Client: The target is the PhnO protein from Actinomycetes.

Target sequence: MIRLIALDPSRRADWAELIAAFDGGAVDGSGFDAGEEIDTSEAGFGAYLEHRLGEADTAREPAPGRVHCTDRWIEQDGRLVGFLAIRHALNRFLFDVGGHIGYSVRPDARLRGVATAALAAGVEEARALGIDPVLVTCREDNEGSRRTIEANGGRLDGGGADGRLDGGGESGSDGMRRYWIGAAARPTRPAA

Starting nanobody sequence: QVQLVESGGGVVQPGRSLRLSCAASGFTLSYYNMGWYRQAPGKQRELVARIFYGSGSKNYADSVKGRFTISRDNSKNTMYLQMNSLKPEDTAVYYCAAYIYYGSFIRALHWGQGTQVTVSS

Structure prediction before any mutation:
Amino acid sequence: MIRLIALDPSRRADWAELIAAFDGGAVDGSGFDAGEEIDTSEAGFGAYLEHRLGEADTAREPAPGRVHCTDRWIEQDGRLVGFLAIRHALNRFLFDVGGHIGYSVRPDARLRGVATAALAAGVEEARALGIDPVLVTCREDNEGSRRTIEANGGRLDGGGADGRLDGGGESGSDGMRRYWIGAAARPTRPAA
Amino acid sequence: QVQLVESGGGVVQPGRSLRLSCAASGFTLSYYNMGWYRQAPGKQRELVARIFYGSGSKNYADSVKGRFTISRDNSKNTMYLQMNSLKPEDTAVYYCAAYIYYGSFIRALHWGQGTQVTVSS
């Protein structure tokens, strides 16, 4: 059974094992950035929880250039297998590259419908936050992500006038696909 | 107006030290990942060091590891690069940048104008 769970302060060891399973690879949806050295000690876990729960706190204004974000762990049969993050709004970068939902599944748990089930649950949580339609992106060459998003009813955005995504520091040539899930009218690209 | 202003560059002999500063105005630098980049003549701009927002963890290019230290002082809205044991190959224009990651994706939001560091006898 695949479900999204809240970050659990009692499960540091499980979280540390999950981090290690990515073996230094990119961990989209985790709240950590590419190349960041992750402190998995008690102190590091405490700081991670405080930071991620703080970004979900809608009573605060987000920092400039950021949005509120709800973090989840992906659990399969009691084991942590991934991360999923729900960004509550789109700034220009999230519209171009990051989308509303970012997620990662540990390498040894892929190809068994984990990502598809996690994304479905993430879309439902996004809808509960008032997000419709939901934007999910992937690199053009990432066949697994494309399949996952399309299995969730993703409809490929035909793009604006130039038909491209903008996310790599130059307009429209970064090799990204944007998919919209849900029936509501798509928003226009945010101003920079 | 948003600005990043580098200072502290100069001409030094090999083996000496320099400290670069990057003062931010018009935004709060602790809300961003911050980095130092450098560009030598005829080469592409390369990452030297990063300090991550939130955690404050640090990341260095292999060529400077053990010699350079990135830090920030949030009360002064300023980032620093301490460069020890300088070598001629460290000669470059050094830039500070503020940027945001989402996972493996990066977008630089603001760049400084650059400060020249020259290491020569």

Consultant: All the structures and binding effects discussed here are predicted by computation, not measured in a laboratory.

Client: What happens with tryptophan in place of the binder's Phe52?

Consultant: Phe52, in CDR2, rests against the target's loop residues Asp33, Gly35 and Glu36. Predicted binding is reduced. No reliable pose emerges, so it is only an inference that the larger ring crowds this loop.

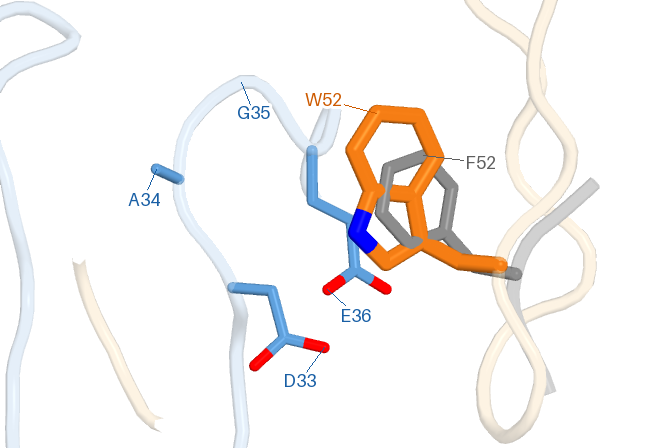
Tryptophan in place of Phe52 near target Asp33, Gly35 and Glu36, with the old side chain gray, the new one orange and target residues blue. Throughout, dashed lines are the polar contacts of just the one model drawn; the text counts only contacts that most of the models share.

Client: And tryptophan in place of Arg50?

Consultant: This CDR2 arginine only grazes target Ala34 and Gly35. The mutant is expected to be a weaker binder. Its placement is uncertain, though losing a positive charge near an acidic loop may matter.

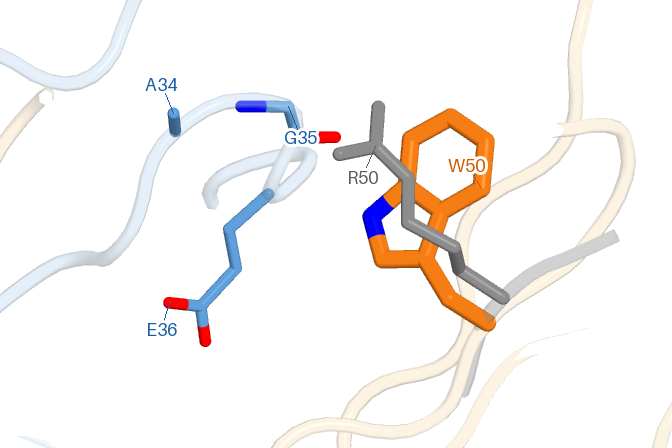
Tryptophan in place of Arg50, with target Ala34, Gly35 and Glu36.

Client: What about phenylalanine in place of Ser104?

Consultant: Ser104, in CDR3, hydrogen-bonds through its backbone to target Asp28. Predicted binding is reduced, and the new contacts cannot be assigned. A bulky nonpolar ring may be a poor neighbor for that carboxylate.

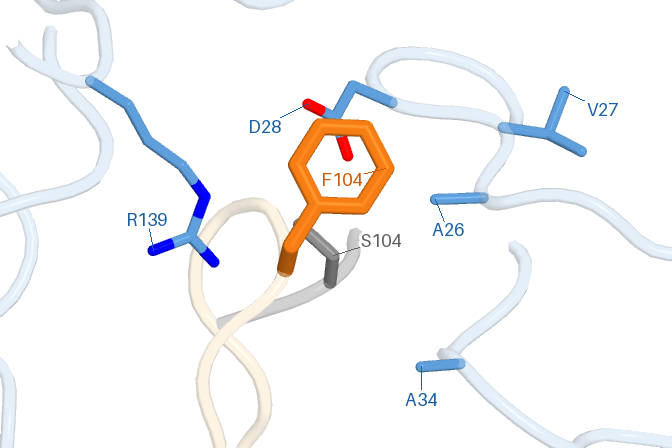
Phenylalanine in place of Ser104, overlaid on the earlier pose near target Asp28, Ala34 and Arg139.

Client: Suppose we put tyrosine in place of Asn33 and arginine in place of Ser104?

Consultant: The binder's Asn33, in CDR1, hydrogen-bonds to the target's Asp33, while Ser104 has its backbone bond to target Asp28. A weaker binder is expected, with no dependable pose. Both side chains grow and may fit poorly, but neither can be singled out.

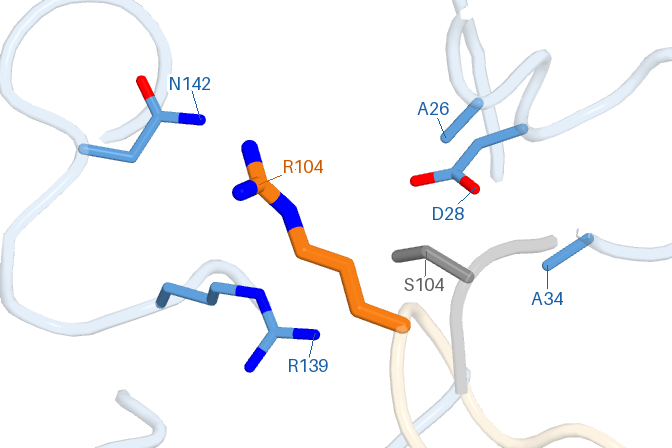
Arginine in place of Ser104, overlaid on the earlier pose near target Asp28, Arg139 and Asn142.

Client: How does histidine in place of Phe52 fare?

Consultant: The phenyl ring lies along target Asp33, Gly35 and Glu36. With histidine, predicted binding is reduced and the pose is unresolved. Since both a larger and a more polar ring fall short, this spot seems to suit phenylalanine's size and nonpolar face.

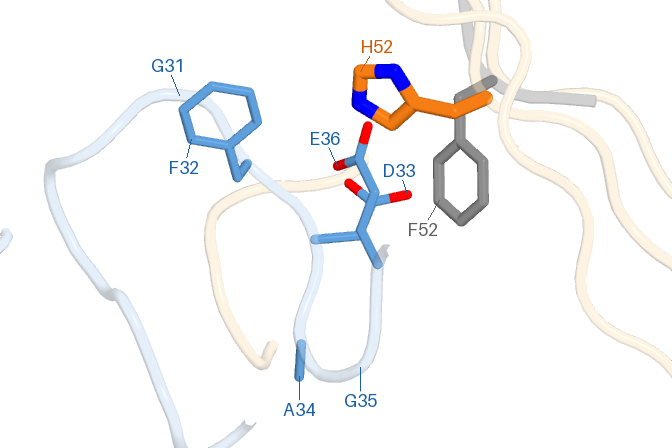
Histidine in place of Phe52, beside the target stretch from Gly31 to Glu36.

Client: What of lysine in place of Tyr101, with alanine in place of Phe105?

Consultant: Both are in CDR3. Tyr101 leans on target Asp33 and Ala34, and Phe105 on target Val97, Arg139 and Met176. This mutant is expected to be a weaker binder and cannot be placed reliably. Alanine probably gives up the ring's packing, but the lysine could also be responsible.

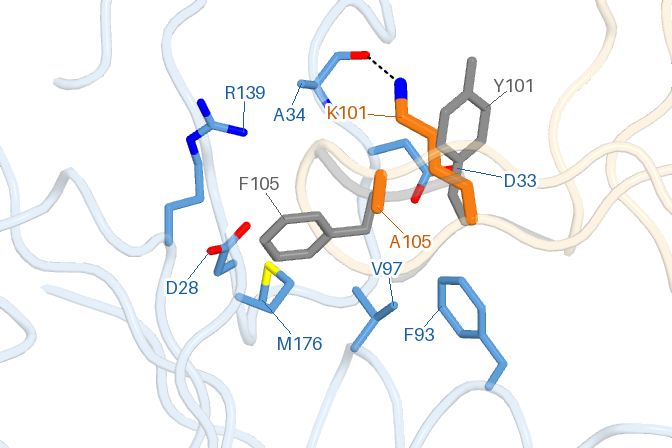
Lysine in place of Tyr101 and alanine in place of Phe105, with target Asp33, Ala34, Val97, Arg139 and Met176.

Client: And alanine in place of Gly103?

Consultant: Gly103, in CDR3, shares a backbone-to-backbone hydrogen bond with target Ala34. Predicted binding is essentially unchanged, so the starting sequence remains the best design so far.

The pose shifts, and the alanine finds no lasting contact. Binder Tyr101 leaves target Asp33 and Ala34 for Phe93. Binder Tyr102 leaves that phenylalanine and gains a backbone bond to target Asp33, while binder Ile100 gains one to target Arg66. The gains and losses may roughly cancel.

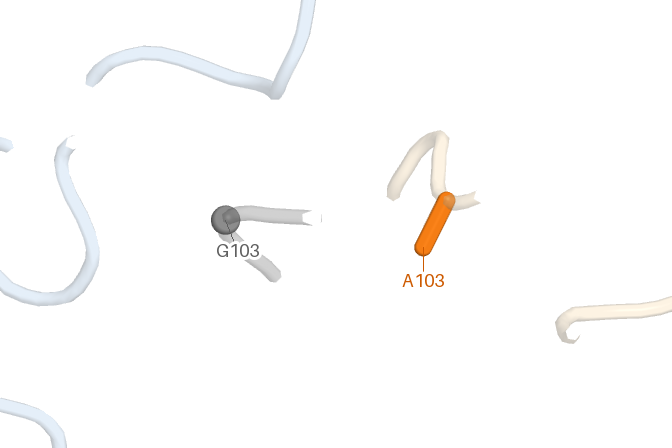
Alanine in place of Gly103, with the earlier binder overlaid on the new pose and no target residue close enough to draw.

Client: What does serine in place of Tyr101 do?

Consultant: It removes the ring lying against target Asp33 and Ala34. Predicted binding is greatly improved, and this becomes the best design so far.

Ser101 hydrogen-bonds to target Asp33, and other CDR3 residues gain contacts too. The Gly103 backbone bonds to the same aspartate, the Ser104 side chain bonds to target Asp28, and Arg107 forms a salt bridge with target Asp96. A small hydroxyl side chain probably suits the carboxylate and lets the whole loop settle.

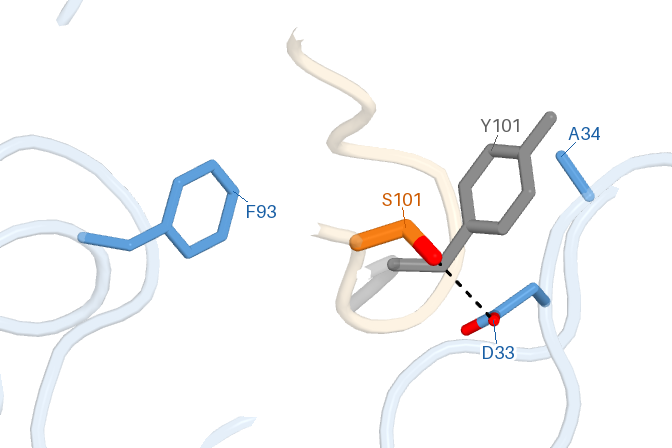
Serine in place of Tyr101, with target Asp33, Ala34 and Phe93.

Client: Keeping Ser101, what about tyrosine in place of Gly54 and glutamine in place of Ser57?

Consultant: These CDR2 residues make only faint contact, Gly54 with target His51 and Ser57 with target Glu36 and Glu37. The mutant is expected to be a stronger binder, and both substitutions are carried forward.

Tyr54 packs against His51 on a target helix, and neighboring binder Tyr53 gains a hydrogen bond to that histidine. Gln57 lies along both glutamates and bonds to the backbone of Glu37. The longer side chains seem to bridge gaps, though this mutant cannot separate their contributions.

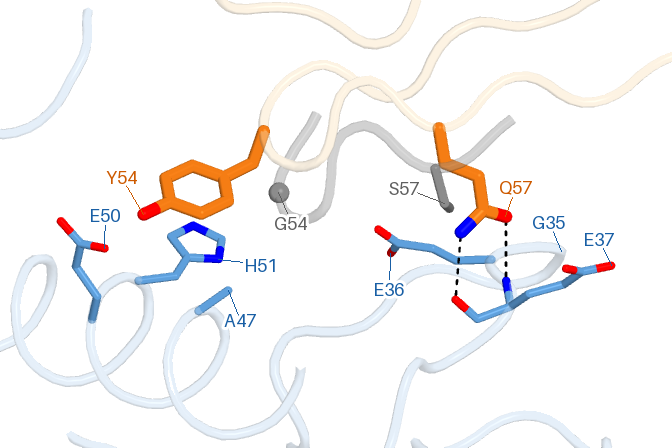
Tyrosine in place of Gly54 and glutamine in place of Ser57, with target Glu36, Glu37 and His51.

Client: On that design, what follows from tryptophan in place of Tyr31 and glutamine in place of Tyr102?

Consultant: Tyr31, in CDR1, touches target Ala63 and Pro64, and Tyr102, in CDR3, sits against target Arg87, Phe93 and Leu94. Predicted binding is reduced.

Trp31 retains the packing, with a backbone bond to target Arg66. Gln102 hydrogen-bonds to Arg87 and still touches Phe93, but loses Leu94. Binder Gly103 and Ser104 also lose hydrogen bonds. The ring at 102 may help brace CDR3, although the tryptophan cannot be cleared of blame.

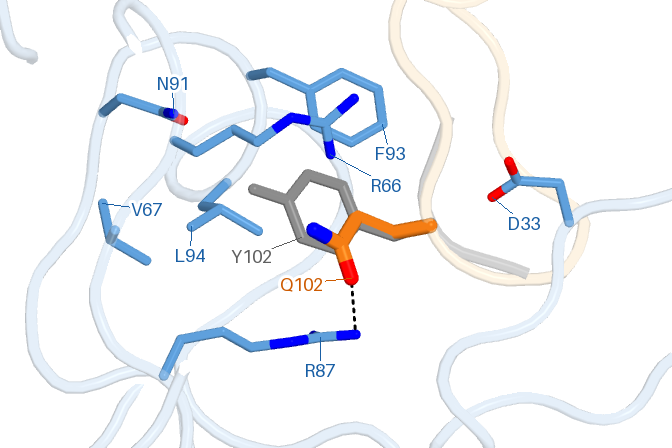
Glutamine in place of Tyr102, with target Arg87, Phe93 and Leu94.

Client: How about asparagine in place of Tyr54?

Consultant: Tyr54 rests on target His51. The mutant is expected to be a weaker binder than the best design so far. Asparagine still touches the histidine and even hydrogen-bonds to it, which suggests that a broad aromatic surface is worth more here than the added bond.

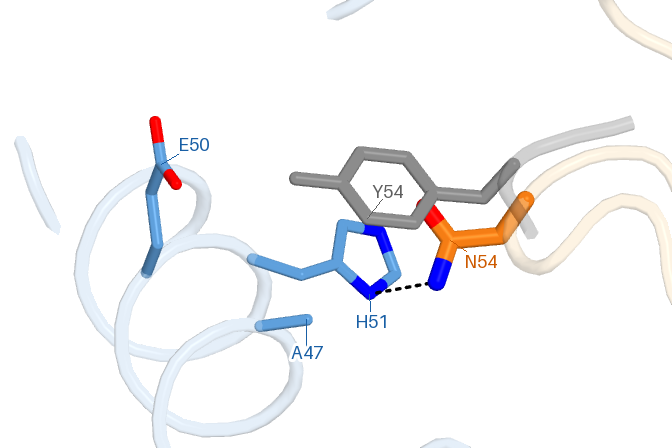
Asparagine in place of Tyr54, with target Ala47, Glu50 and His51.

Client: What happens with arginine in place of Gly103?

Consultant: In the best design so far, the glycine's backbone bonds to target Asp33 and Ala34. Predicted binding is sharply reduced. Arg103 forms a salt bridge with target Asp28, but the pose moves. Binder Ser101 loses its bond to target Asp33, and binder Ser104 its bonds to Asp28. Alanine is tolerated in the starting design, so the likely trouble is a much longer side chain displacing this network.

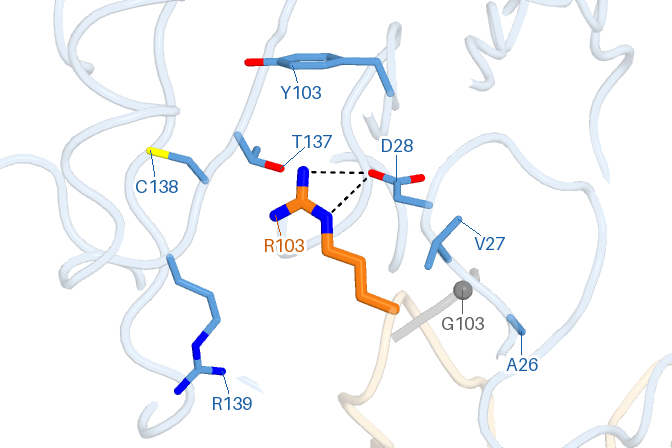
Arginine in place of Gly103, with target Asp28, Thr137 and Arg139.

Client: And isoleucine in place of Tyr54?

Consultant: That exchanges the ring on target His51 for a branched hydrocarbon. A weaker binder is expected. Isoleucine still meets the histidine, but binder Tyr53 loses its hydrogen bond there. Together with the asparagine result, this suggests that neither polarity nor hydrophobicity alone replaces tyrosine's flat ring.

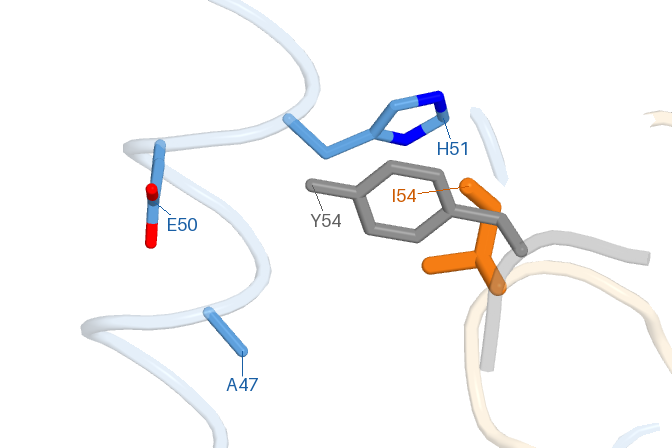
Isoleucine in place of Tyr54, with target Ala47, Glu50 and His51.

Client: What if arginine in place of Gly103 comes with tryptophan in place of Phe105?

Consultant: Gly103 bonds to target Asp33 and Ala34, while Phe105 nestles among target Phe93, Val97, Arg139 and Met176. Predicted binding is reduced, though less severely than with the arginine alone.

Arg103 pairs with target Asp28 and hydrogen-bonds to target Thr137, while Trp105 keeps the old ring's partners except Met176. Binder Ser104 loses its bonds to Asp28 and Arg139. Tryptophan may soften the arginine's cost, but its effect alone is unknown.

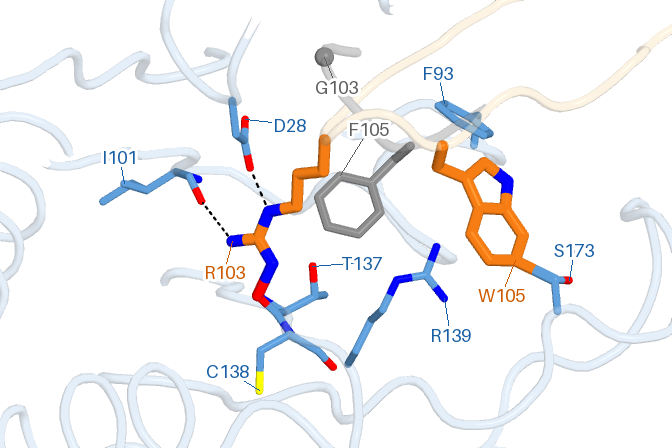
Arginine in place of Gly103 and tryptophan in place of Phe105, with target Asp28, Phe93, Thr137 and Arg139.

Client: How does glutamate in place of Phe105 fare?

Consultant: The ring contacts target Phe93, Val97, Arg139 and Met176. This mutant is expected to be a weaker binder. Glu105 makes a salt bridge with Arg139 but no longer reaches Met176, and binder Gly103 and Ser104 lose backbone bonds. A charge pair apparently cannot repay the lost ring on this largely nonpolar patch.

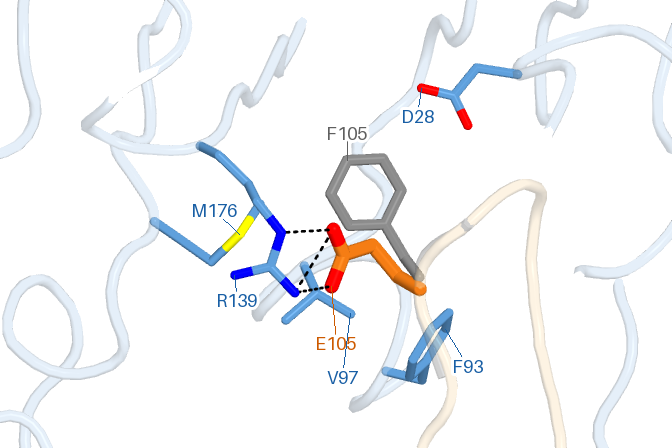
Glutamate in place of Phe105, with target Phe93, Val97, Arg139 and Met176.

Client: What about arginine in place of Gln57 and aspartate in place of Arg107?

Consultant: Gln57 lies along target Glu36 and Glu37, bonding to the latter's backbone. Arg107 touches target Phe93 and pairs with Asp96, though it sits near the target's like-charged Arg189. Predicted binding is reduced.

Arg57 only brushes target Glu37 and Asp39, and Asp107 keeps Phe93 but lacks the salt bridge. Binder Gly103 and Ser104 lose backbone bonds as well. These losses probably outweigh any relief from repulsion, and either substitution could be responsible.

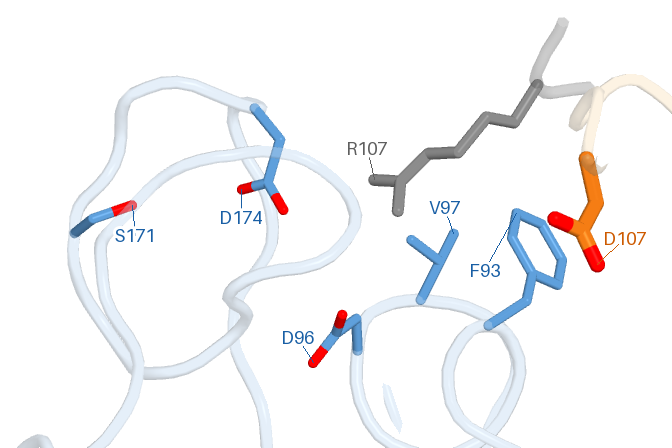
Aspartate in place of Arg107, with target Phe93, Asp96 and Val97.

Client: Which design is best overall?

Consultant: The one with serine in place of Tyr101, tyrosine in place of Gly54 and glutamine in place of Ser57. It is expected to be a much stronger binder than the start, with moderate confidence in its modelled interface.

Its sequence: QVQLVESGGGVVQPGRSLRLSCAASGFTLSYYNMGWYRQAPGKQRELVARIFYYSGQKNYADSVKGRFTISRDNSKNTMYLQMNSLKPEDTAVYYCAAYISYGSFIRALHWGQGTQVTVSS

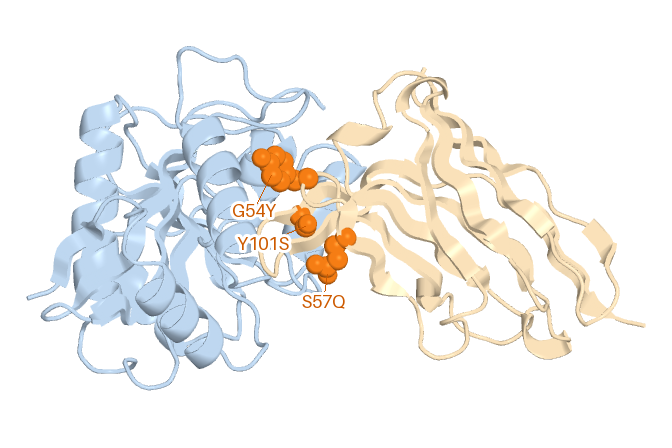
The whole final complex, with the target pale blue, the binder pale orange and side chains that differ from the start as orange spheres.

Client: What does this target want from a binder?

Consultant: The predictions favor small CDR3 residues facing the target's acidic loop: Ser101, Gly103 and Ser104, hydrogen-bonding to target Asp28, Asp33 and Ala34. Beside them, they favor aromatic Phe105 on the patch around target Phe93, Val97 and Met176. Binder Tyr102 and Arg107 also appear worth keeping, as does Asn33 in CDR1, though that evidence comes from paired substitutions.

In CDR2, they favor Phe52 against the target's acidic loop, Tyr54 against target His51, and probably Gln57 along target Glu36 and Glu37. They argue against bulky side chains at binder positions 101, 103 and 104, against tryptophan at 50 or 52, and against trading a well-packed ring or a hydrogen-bond network for an isolated polar contact.